Reading an antibody interface with a STAS domain protein, edit by edit

The target is a STAS domain-containing protein from Hymenobacter, possibly one domain of it, and the binder is an antibody Fv.

Target sequence: MATTATFTVHASSQQTNAGLSLRGSCHSTSAARQLEQAVSELLAAGRPFIWVDCRYLLFLSWHGQRAVFNAHQQARQAGCTLYWCGFTPSVRGQLADTGLHLLLNLLPAGSYQGPTALLKEPLPAALHTRTFKQ

Starting design: VH: EVKLVESGEGLVKPGGSLKLSCAASGFTHNFLLMSWVRQTPEKRLDWVAYIYYKSDETYYADTVKGRFTISRDNARNTLYLQMSSLKSEDTAMYYCTRLGFKGFGGDFDVWGTGTTVTVSS VL: DIVMTQSQKFMSTSVGDRVSVTCKASQNIRNYVAWYQQKSGQSPKVVIYSASNRHSGVPDRFTGSGSGTDFTLTISNVQSEDLAEYFCHQYDTDPGTFGGGTKLEIK

Predicted structure:
Amino acid sequence: MATTATFTVHASSQQTNAGLSLRGSCHSTSAARQLEQAVSELLAAGRPFIWVDCRYLLFLSWHGQRAVFNAHQQARQAGCTLYWCGFTPSVRGQLADTGLHLLLNLLPAGSYQGPTALLKEPLPAALHTRTFKQ
Amino acid sequence: EVKLVESGEGLVKPGGSLKLSCAASGFTHNFLLMSWVRQTPEKRLDWVAYIYYKSDETYYADTVKGRFTISRDNARNTLYLQMSSLKSEDTAMYYCTRLGFKGFGGDFDVWGTGTTVTVSS
Amino acid sequence: DIVMTQSQKFMSTSVGDRVSVTCKASQNIRNYVAWYQQKSGQSPKVVIYSASNRHSGVPDRFTGSGSGTDFTLTISNVQSEDLAEYFCHQYDTDPGTFGGGTKLEIK
Repeated sequence: MATTATFTVHASSQQTNAGLSLRGSCHSTSAARQLEQAVSELLAAGRPFIWVDCRYLLFLSWHGQRAVFNAHQQARQAGCTLYWCGFTPSVRGQLADTGLHLLLNLLPAGSYQGPTALLKEPLPAALHTRTFKQ
Repeated sequence: EVKLVESGEGLVKPGGSLKLSCAASGFTHNFLLMSWVRQTPEKRLDWVAYIYYKSDETYYADTVKGRFTISRDNARNTLYLQMSSLKSEDTAMYYCTRLGFKGFGGDFDVWGTGTTVTVSS
Repeated sequence: DIVMTQSQKFMSTSVGDRVSVTCKASQNIRNYVAWYQQKSGQSPKVVIYSASNRHSGVPDRFTGSGSGTDFTLTISNVQSEDLAEYFCHQYDTDPGTFGGGTKLEIK
């Protein structure tokens, strides 16, 4: 499995439109904290929705799934809906095995309505500089 | 009600080996991240290792890495801790634990009864 | 590793009183704190998680508070069955670490 792939979180926000793109493998407490912190920062602006691009997310360890659960709880407490768009079949399988898929708002990749800069492949090299040892 | 019962207690010389088992009962088909936590004679609690329900993710405390192996048999609802190269500082009561919220929480919401490991010359 | 400090090793109280057990983290751990109760001869049991949420079946007299670095477990209307040792635990940063414990004695 790609549990050693570098995990990166990319955020973009406009007035009411905000998003994240998750890439690589989230498999440490440090990586999990990055995801939770990115969501918390976007929530601070009082948004009704946050769009999460998941097309390039390869793996969620226990830490990763806990971070997704915590992000959902933070958003719910803030009155914000997270839309998780385009999970791979492998990651959807992970979420189904633990039941987390029943809690989340899952959408296909094509339903993403967040900032389109986050969908670019590849992202600029500066956006890939967050590396987490596991 | 989920219950965890450890076994495999022993008195072992330094450098020796011992395998602990943890039998789970009352399981309701929840997906679990299972763990070992130990309590020293001084009452200090130390986390030892985690294992994910698919056995594809294992995590170890630095003090036991390379010496201990956590494993599980989901068909038998059993968790194992294989200990080798034992040291006097490994002397403790060993608890089998489960994490809360079907494993999404970081708290230990079910603890076993404990089994004693003593390492002395 | 994050050090969790419970500065009071022993606390003495009477039935009906209010007592507070404190725990200080060596760095900001947000609200990722649990509290465990361990009665003599028994394994620990979780009473509080996420700093302030009571675990199922825990009496309302147990409340958790705090965030960041300073955390408190408060037991109001203390009962004789609350005689135990109480441990805090952080799970924000690997490895998860525990406080040294506070033994509550009931007079």

The site spans helices and neighboring loops, mixing aromatic W62 and F69 with charged R33, E36, R66 and D97. Binder positions carry H: (heavy) or L: (light) and are numbered sequentially along each chain, not by an antibody scheme; target residues have no prefix. All structures and outcomes here are computed, not measured, and real binding may differ.

1. The edits are L to Y at position H:32, D to S at H:56 and G to P at H:103. Only the glycine reaches the target, grazing W62. Computed binding drops sharply. No reliable pose emerges; proline may constrain the CDR-H3 loop, but any of the edits could be responsible.

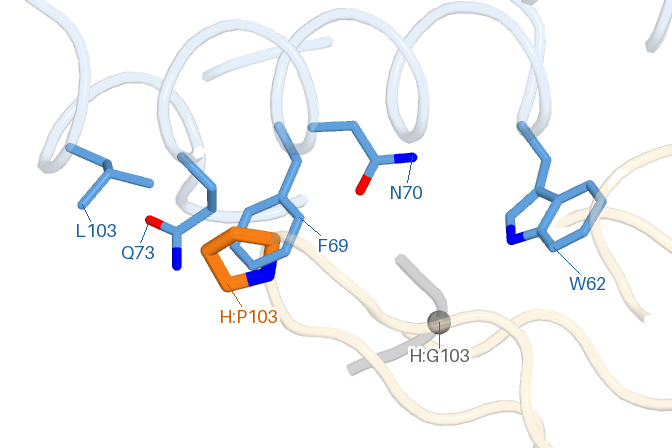
G to P at H:103 near W62 and F69, with old side chains gray, new ones orange and target residues blue. These views use one predicted model apiece and draw its polar contacts as dashes; the text goes by what most predictions agree on, which may be fewer bonds.

2. This mutant has Y to F at L:32 and D to E at L:92. The tyrosine hydrogen-bonds to E36 and rests against N70; the aspartate forms a salt bridge with R33. The calculation disfavors it. The N70 packing and salt bridge survive, but phenylalanine has no hydroxyl for E36, a likely cost.

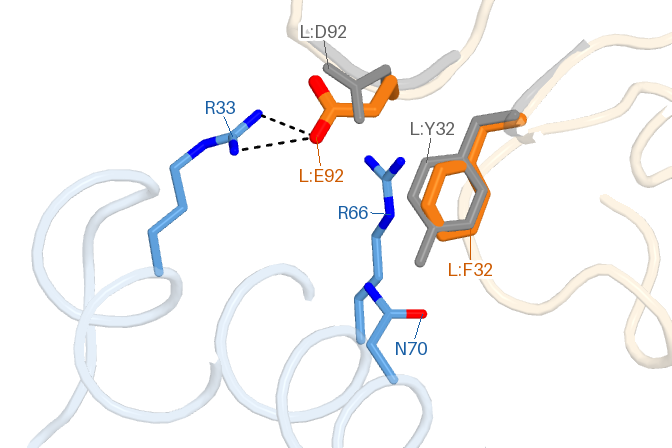
Y to F at L:32 and D to E at L:92, with R33, R66 and N70.

3. Y to R at H:53 joins Y to G at L:32 and Y to L at L:91. These tyrosines respectively lie against D97, contact E36 and N70, and brush R66. Binding is predicted to weaken greatly. The pose is uncertain, perhaps because so much aromatic surface disappears.

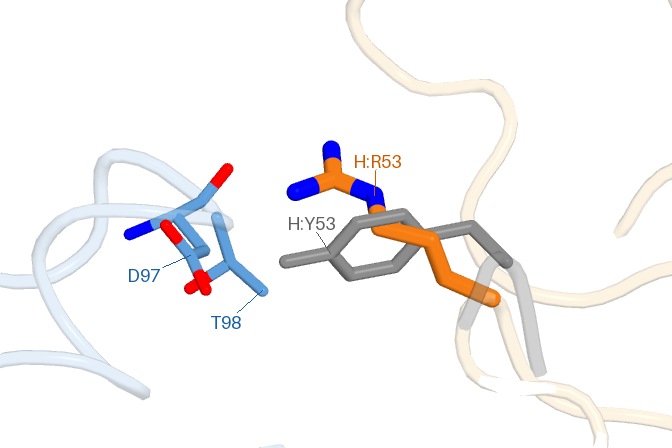
Y to R at H:53, with D97 and T98.

4. The edits are E to Y at H:57, which contacts S61 and the W62 backbone, and Y to D at L:91, which brushes R66. Computed binding rises greatly, making this the best design so far. In a shifted pose, H:Y57 lies against H27 and F59, while L:D91 hydrogen-bonds to H63 and forms a salt bridge with R66. Ring packing and charge pairing both plausibly help.

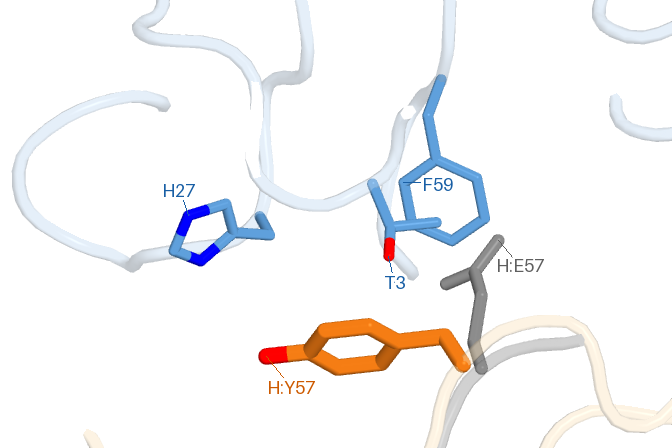
E to Y at H:57, with T3, H27 and F59.

5. R to I at L:30 accompanies D to K at L:92. The arginine pairs with E36, though close to positive R33 and R66; the aspartate pairs with R33. The calculation strongly disfavors this mutant. It yields no dependable pose, probably because both salt bridges are forfeited and lysine would repel R33.

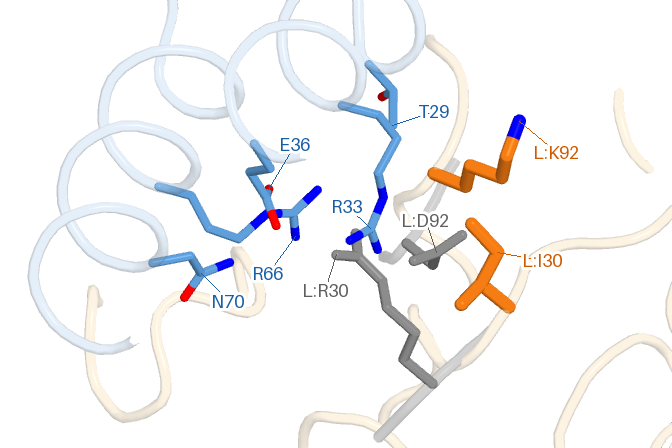
R to I at L:30 and D to K at L:92, with R33, E36 and R66.

6. This mutant has Y to R at both H:57, which lies against H27 and F59, and L:32, which now contacts R66 and N70. Predicted binding falls steeply. The model cannot place it confidently; ring packing is likely lost, with added positive charge near R66.

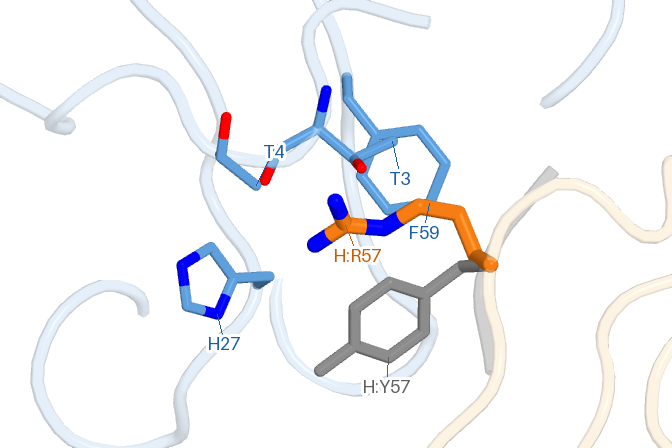
Y to R at H:57, with H27 and F59.

7. L to Y at H:32 comes with L to W at H:99. The first leucine now touches D97 and T98, the second W62. The pair is predicted to weaken binding substantially. The tyrosine finds no stable contact, the tryptophan only skims W62, and the salt bridge from H:K54 to D97 disappears. The rings may be too bulky.

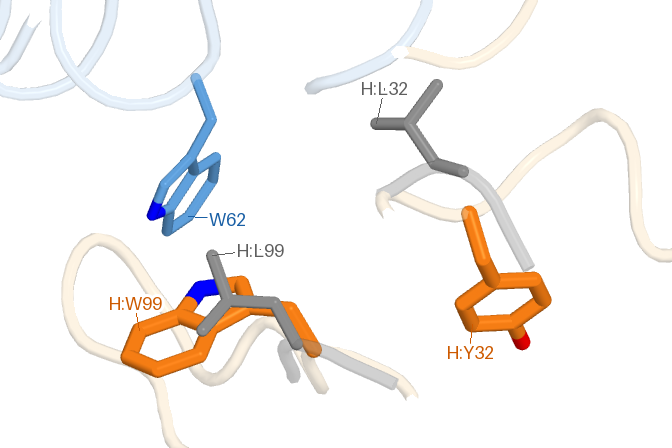
L to Y at H:32 and L to W at H:99, with W62.

8. The edits are H to Y at H:29, which has no lasting target contact, and L to A at H:32, which touches D97 and T98. Computed binding goes down. Neither replacement engages the target, although H:Y53 moves against D97 and T98. Alanine is probably too short to stand in for leucine.

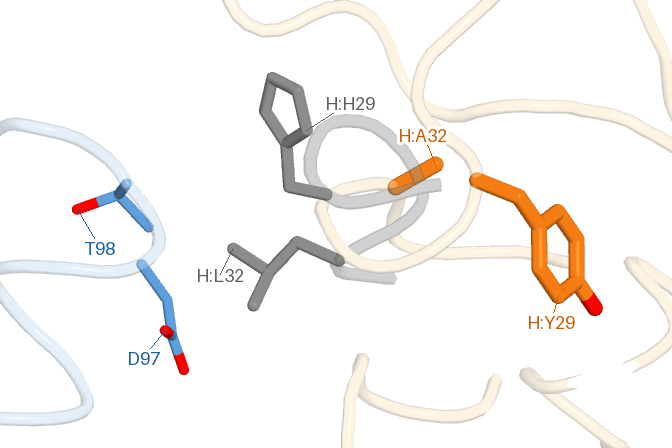
H to Y at H:29 and L to A at H:32, with D97 and T98.

9. F to L at H:104 joins D to Y at L:91. The phenylalanine nestles among W62, Q65, R66, F69 and L100; the aspartate holds H63 and R66. This mutant is heavily disfavored by the calculation. Leucine gains T98 but loses W62 and Q65, while tyrosine touches W62 but gives up H63 and the salt bridge. Both losses may matter.

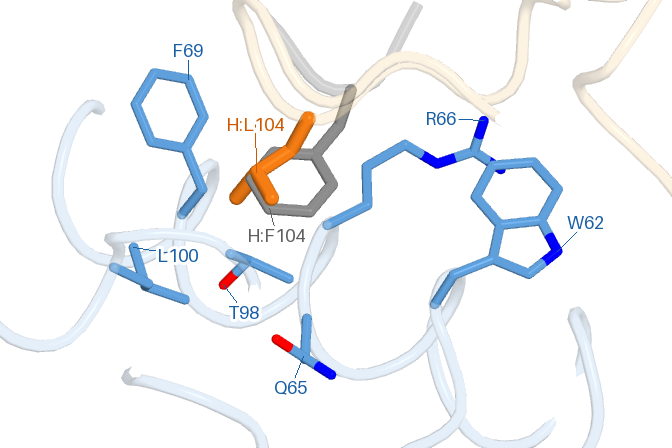
F to L at H:104, with W62, Q65, R66 and F69.

10. Y to E at H:52 accompanies K to R at H:54. The tyrosine contacts S61 and W62, including the W62 backbone; the lysine pairs with D97. The edits are predicted to strengthen binding and enter the best design so far. Glutamate preserves the tyrosine's contacts, and arginine keeps the salt bridge while reaching G93. That extra reach may help, though neither edit is tested alone.

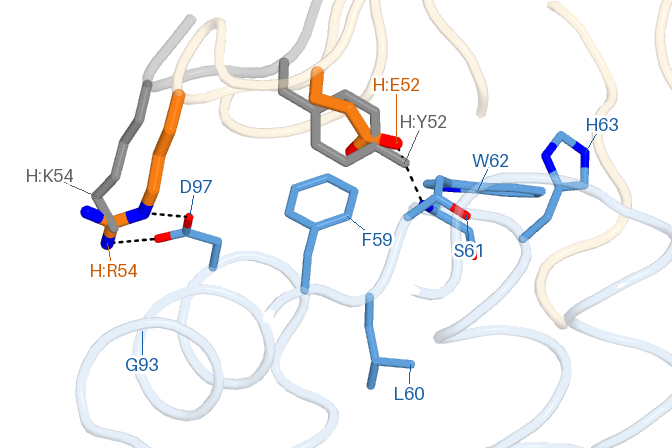
Y to E at H:52 and K to R at H:54, with S61, W62, G93 and D97.

11. Y to E at H:57 and D to Y at L:91 restore starting residues where tyrosine touches H27 and F59 and aspartate holds H63 and R66. Computed binding declines. Glutamate keeps only F59, and tyrosine only a backbone-mediated hydrogen bond with R66. This supports mutant 4's pair without separating its members.

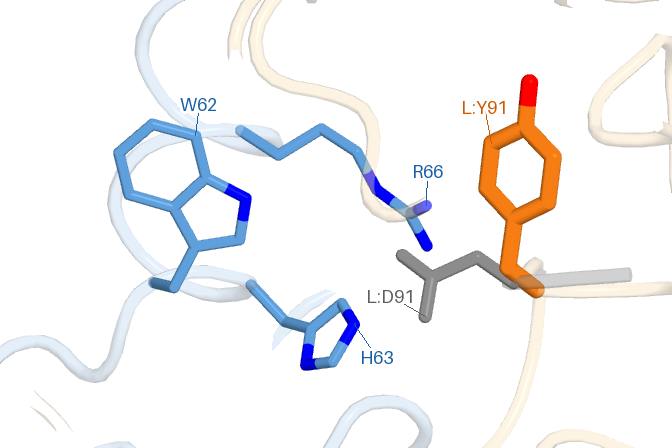
D to Y at L:91, with W62, H63 and R66.

12. The edits are G to V at H:103, which grazes F69, and R to K at L:30, which pairs with E36 near R33 and R66. The calculation disfavors the combination. Yet valine packs against F69, and lysine keeps E36 without crowding those arginines, so the contacts do not explain the result.

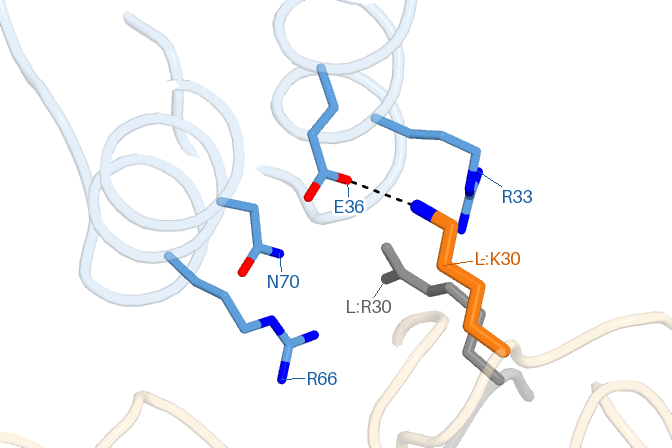
R to K at L:30, with R33, E36 and R66.

13. This mutant has Y to W at L:32, which leans on R66 and hydrogen-bonds to N70, and D to A at L:94, which contacts T29. Binding is predicted to weaken. Tryptophan touches both partners without the hydrogen bond, and alanine retains only a backbone hydrogen bond with T29. Added bulk apparently does not compensate.

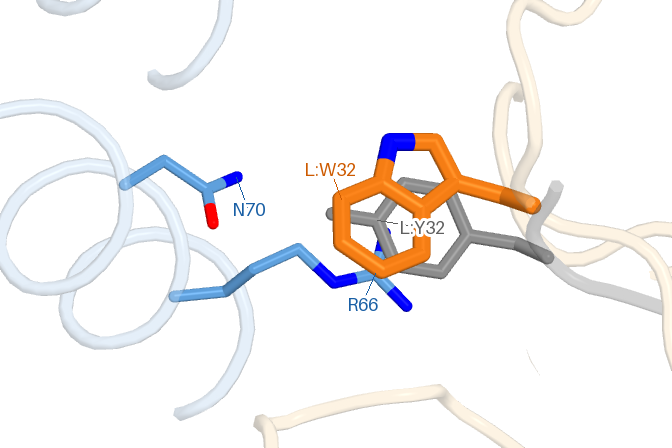
Y to W at L:32, with R66 and N70.

14. G to Y at H:105, which skims W62 and R66, comes with T to D at L:93, which hydrogen-bonds to R33. Computed binding stays about level, and neither edit is kept. Tyrosine only brushes R66, and aspartate hydrogen-bonds to T29 instead, so gains and losses may cancel.

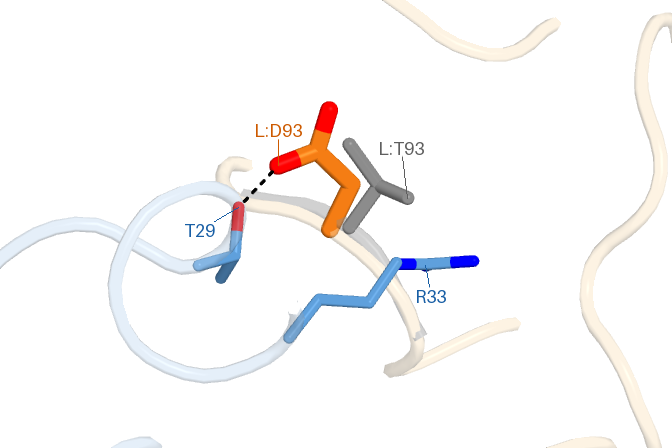
T to D at L:93, with T29 and R33.

15. The edits are D to L at H:56, F to L at H:104 and T to Y at L:93. The old residues touch F59, the patch from W62 to F69, and R33, respectively. Predicted binding goes down. H:L56 loses F59, H:L104 loses Q65 and the backbone hydrogen bond with R66, and L:Y93 merely rests against R33. As in mutant 9, leucine may fill the patch less well than phenylalanine.

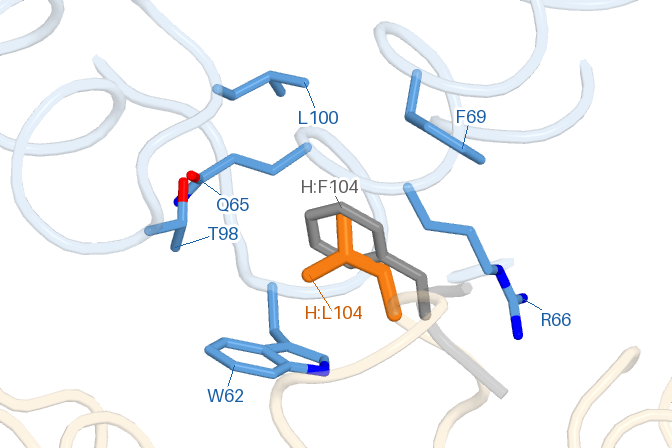
F to L at H:104, with W62, Q65, R66 and F69.

16. E to M at H:52 joins G to Y at both H:105 and H:106. The glutamate contacts S61 and W62; the glycines skim W62 and R66. The mutant is disfavored by the calculation. Methionine touches F59 and S61 but loses the hydrogen bond to the W62 backbone. H:Y105 makes no stable contact, while H:Y106 meets W62 and R66, possibly displacing H:F104, which leaves W62.

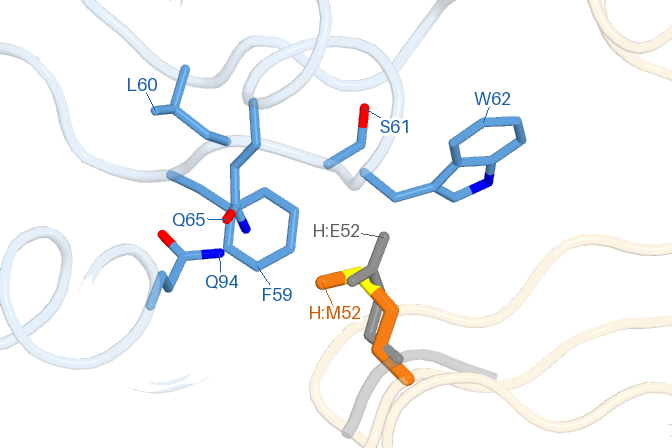
E to M at H:52, with F59, S61 and W62.

17. The edits are Y to D at H:50, G to F at H:103 and G to S at H:105. The old residues only graze H63, F69, and W62 and R66, respectively. Computed binding goes up, and all three are kept. None makes a firm contact, but H:E52 gains F59 and H:Y57 reaches A2 and the T3 backbone. The benefit may be indirect, through loop positioning.

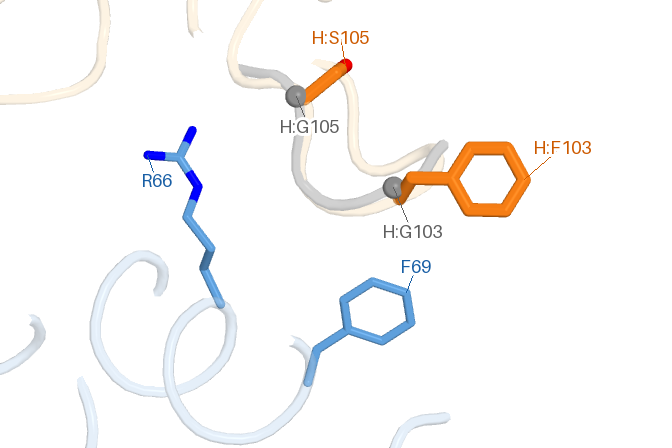
G to F at H:103 and G to S at H:105, with R66 and F69.

The best design overall combines the edits of mutants 4, 10 and 17. It has a confidently modelled interface and is predicted to bind far more strongly than the start.

Final design: VH: EVKLVESGEGLVKPGGSLKLSCAASGFTHNFLLMSWVRQTPEKRLDWVADIEYRSDYTYYADTVKGRFTISRDNARNTLYLQMSSLKSEDTAMYYCTRLGFKFFSGDFDVWGTGTTVTVSS VL: DIVMTQSQKFMSTSVGDRVSVTCKASQNIRNYVAWYQQKSGQSPKVVIYSASNRHSGVPDRFTGSGSGTDFTLTISNVQSEDLAEYFCHQDDTDPGTFGGGTKLEIK

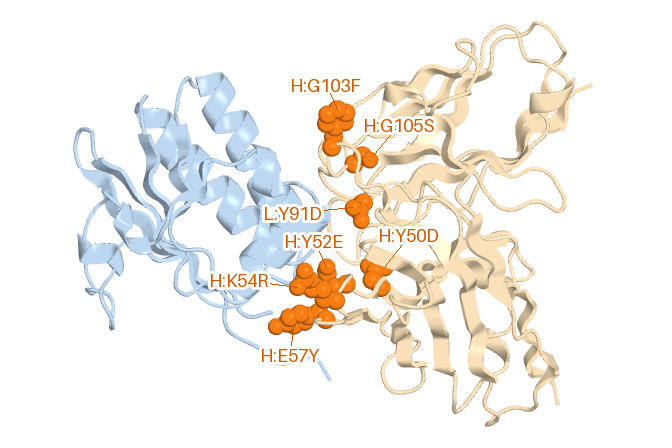
The final complex, with the target pale blue, the binder pale orange and side chains that differ from the start as orange spheres.

The predictions favor a hydrophobic center with matched charges around it, although grouped edits make each position's role an inference. Around W62 and F69, they favor phenylalanine at H:104 with leucines at H:33 and H:99. Nearby, tyrosine at H:57 covers H27 and F59, a hydrogen-bonding side chain at H:52 meets the W62 backbone, and leucine at H:32 fits against D97 and T98.

The favored charge pairs are aspartates at L:91 and L:92 facing R66 and R33, and arginines at H:54 and L:30 facing D97 and E36. Tyrosine at L:32 supplies a hydroxyl for N70. The predictions argue against new positive charges beside R33 or R66, large rings at H:32 and H:99, a smaller side chain at H:104, and trading hydrogen bonds for bulk.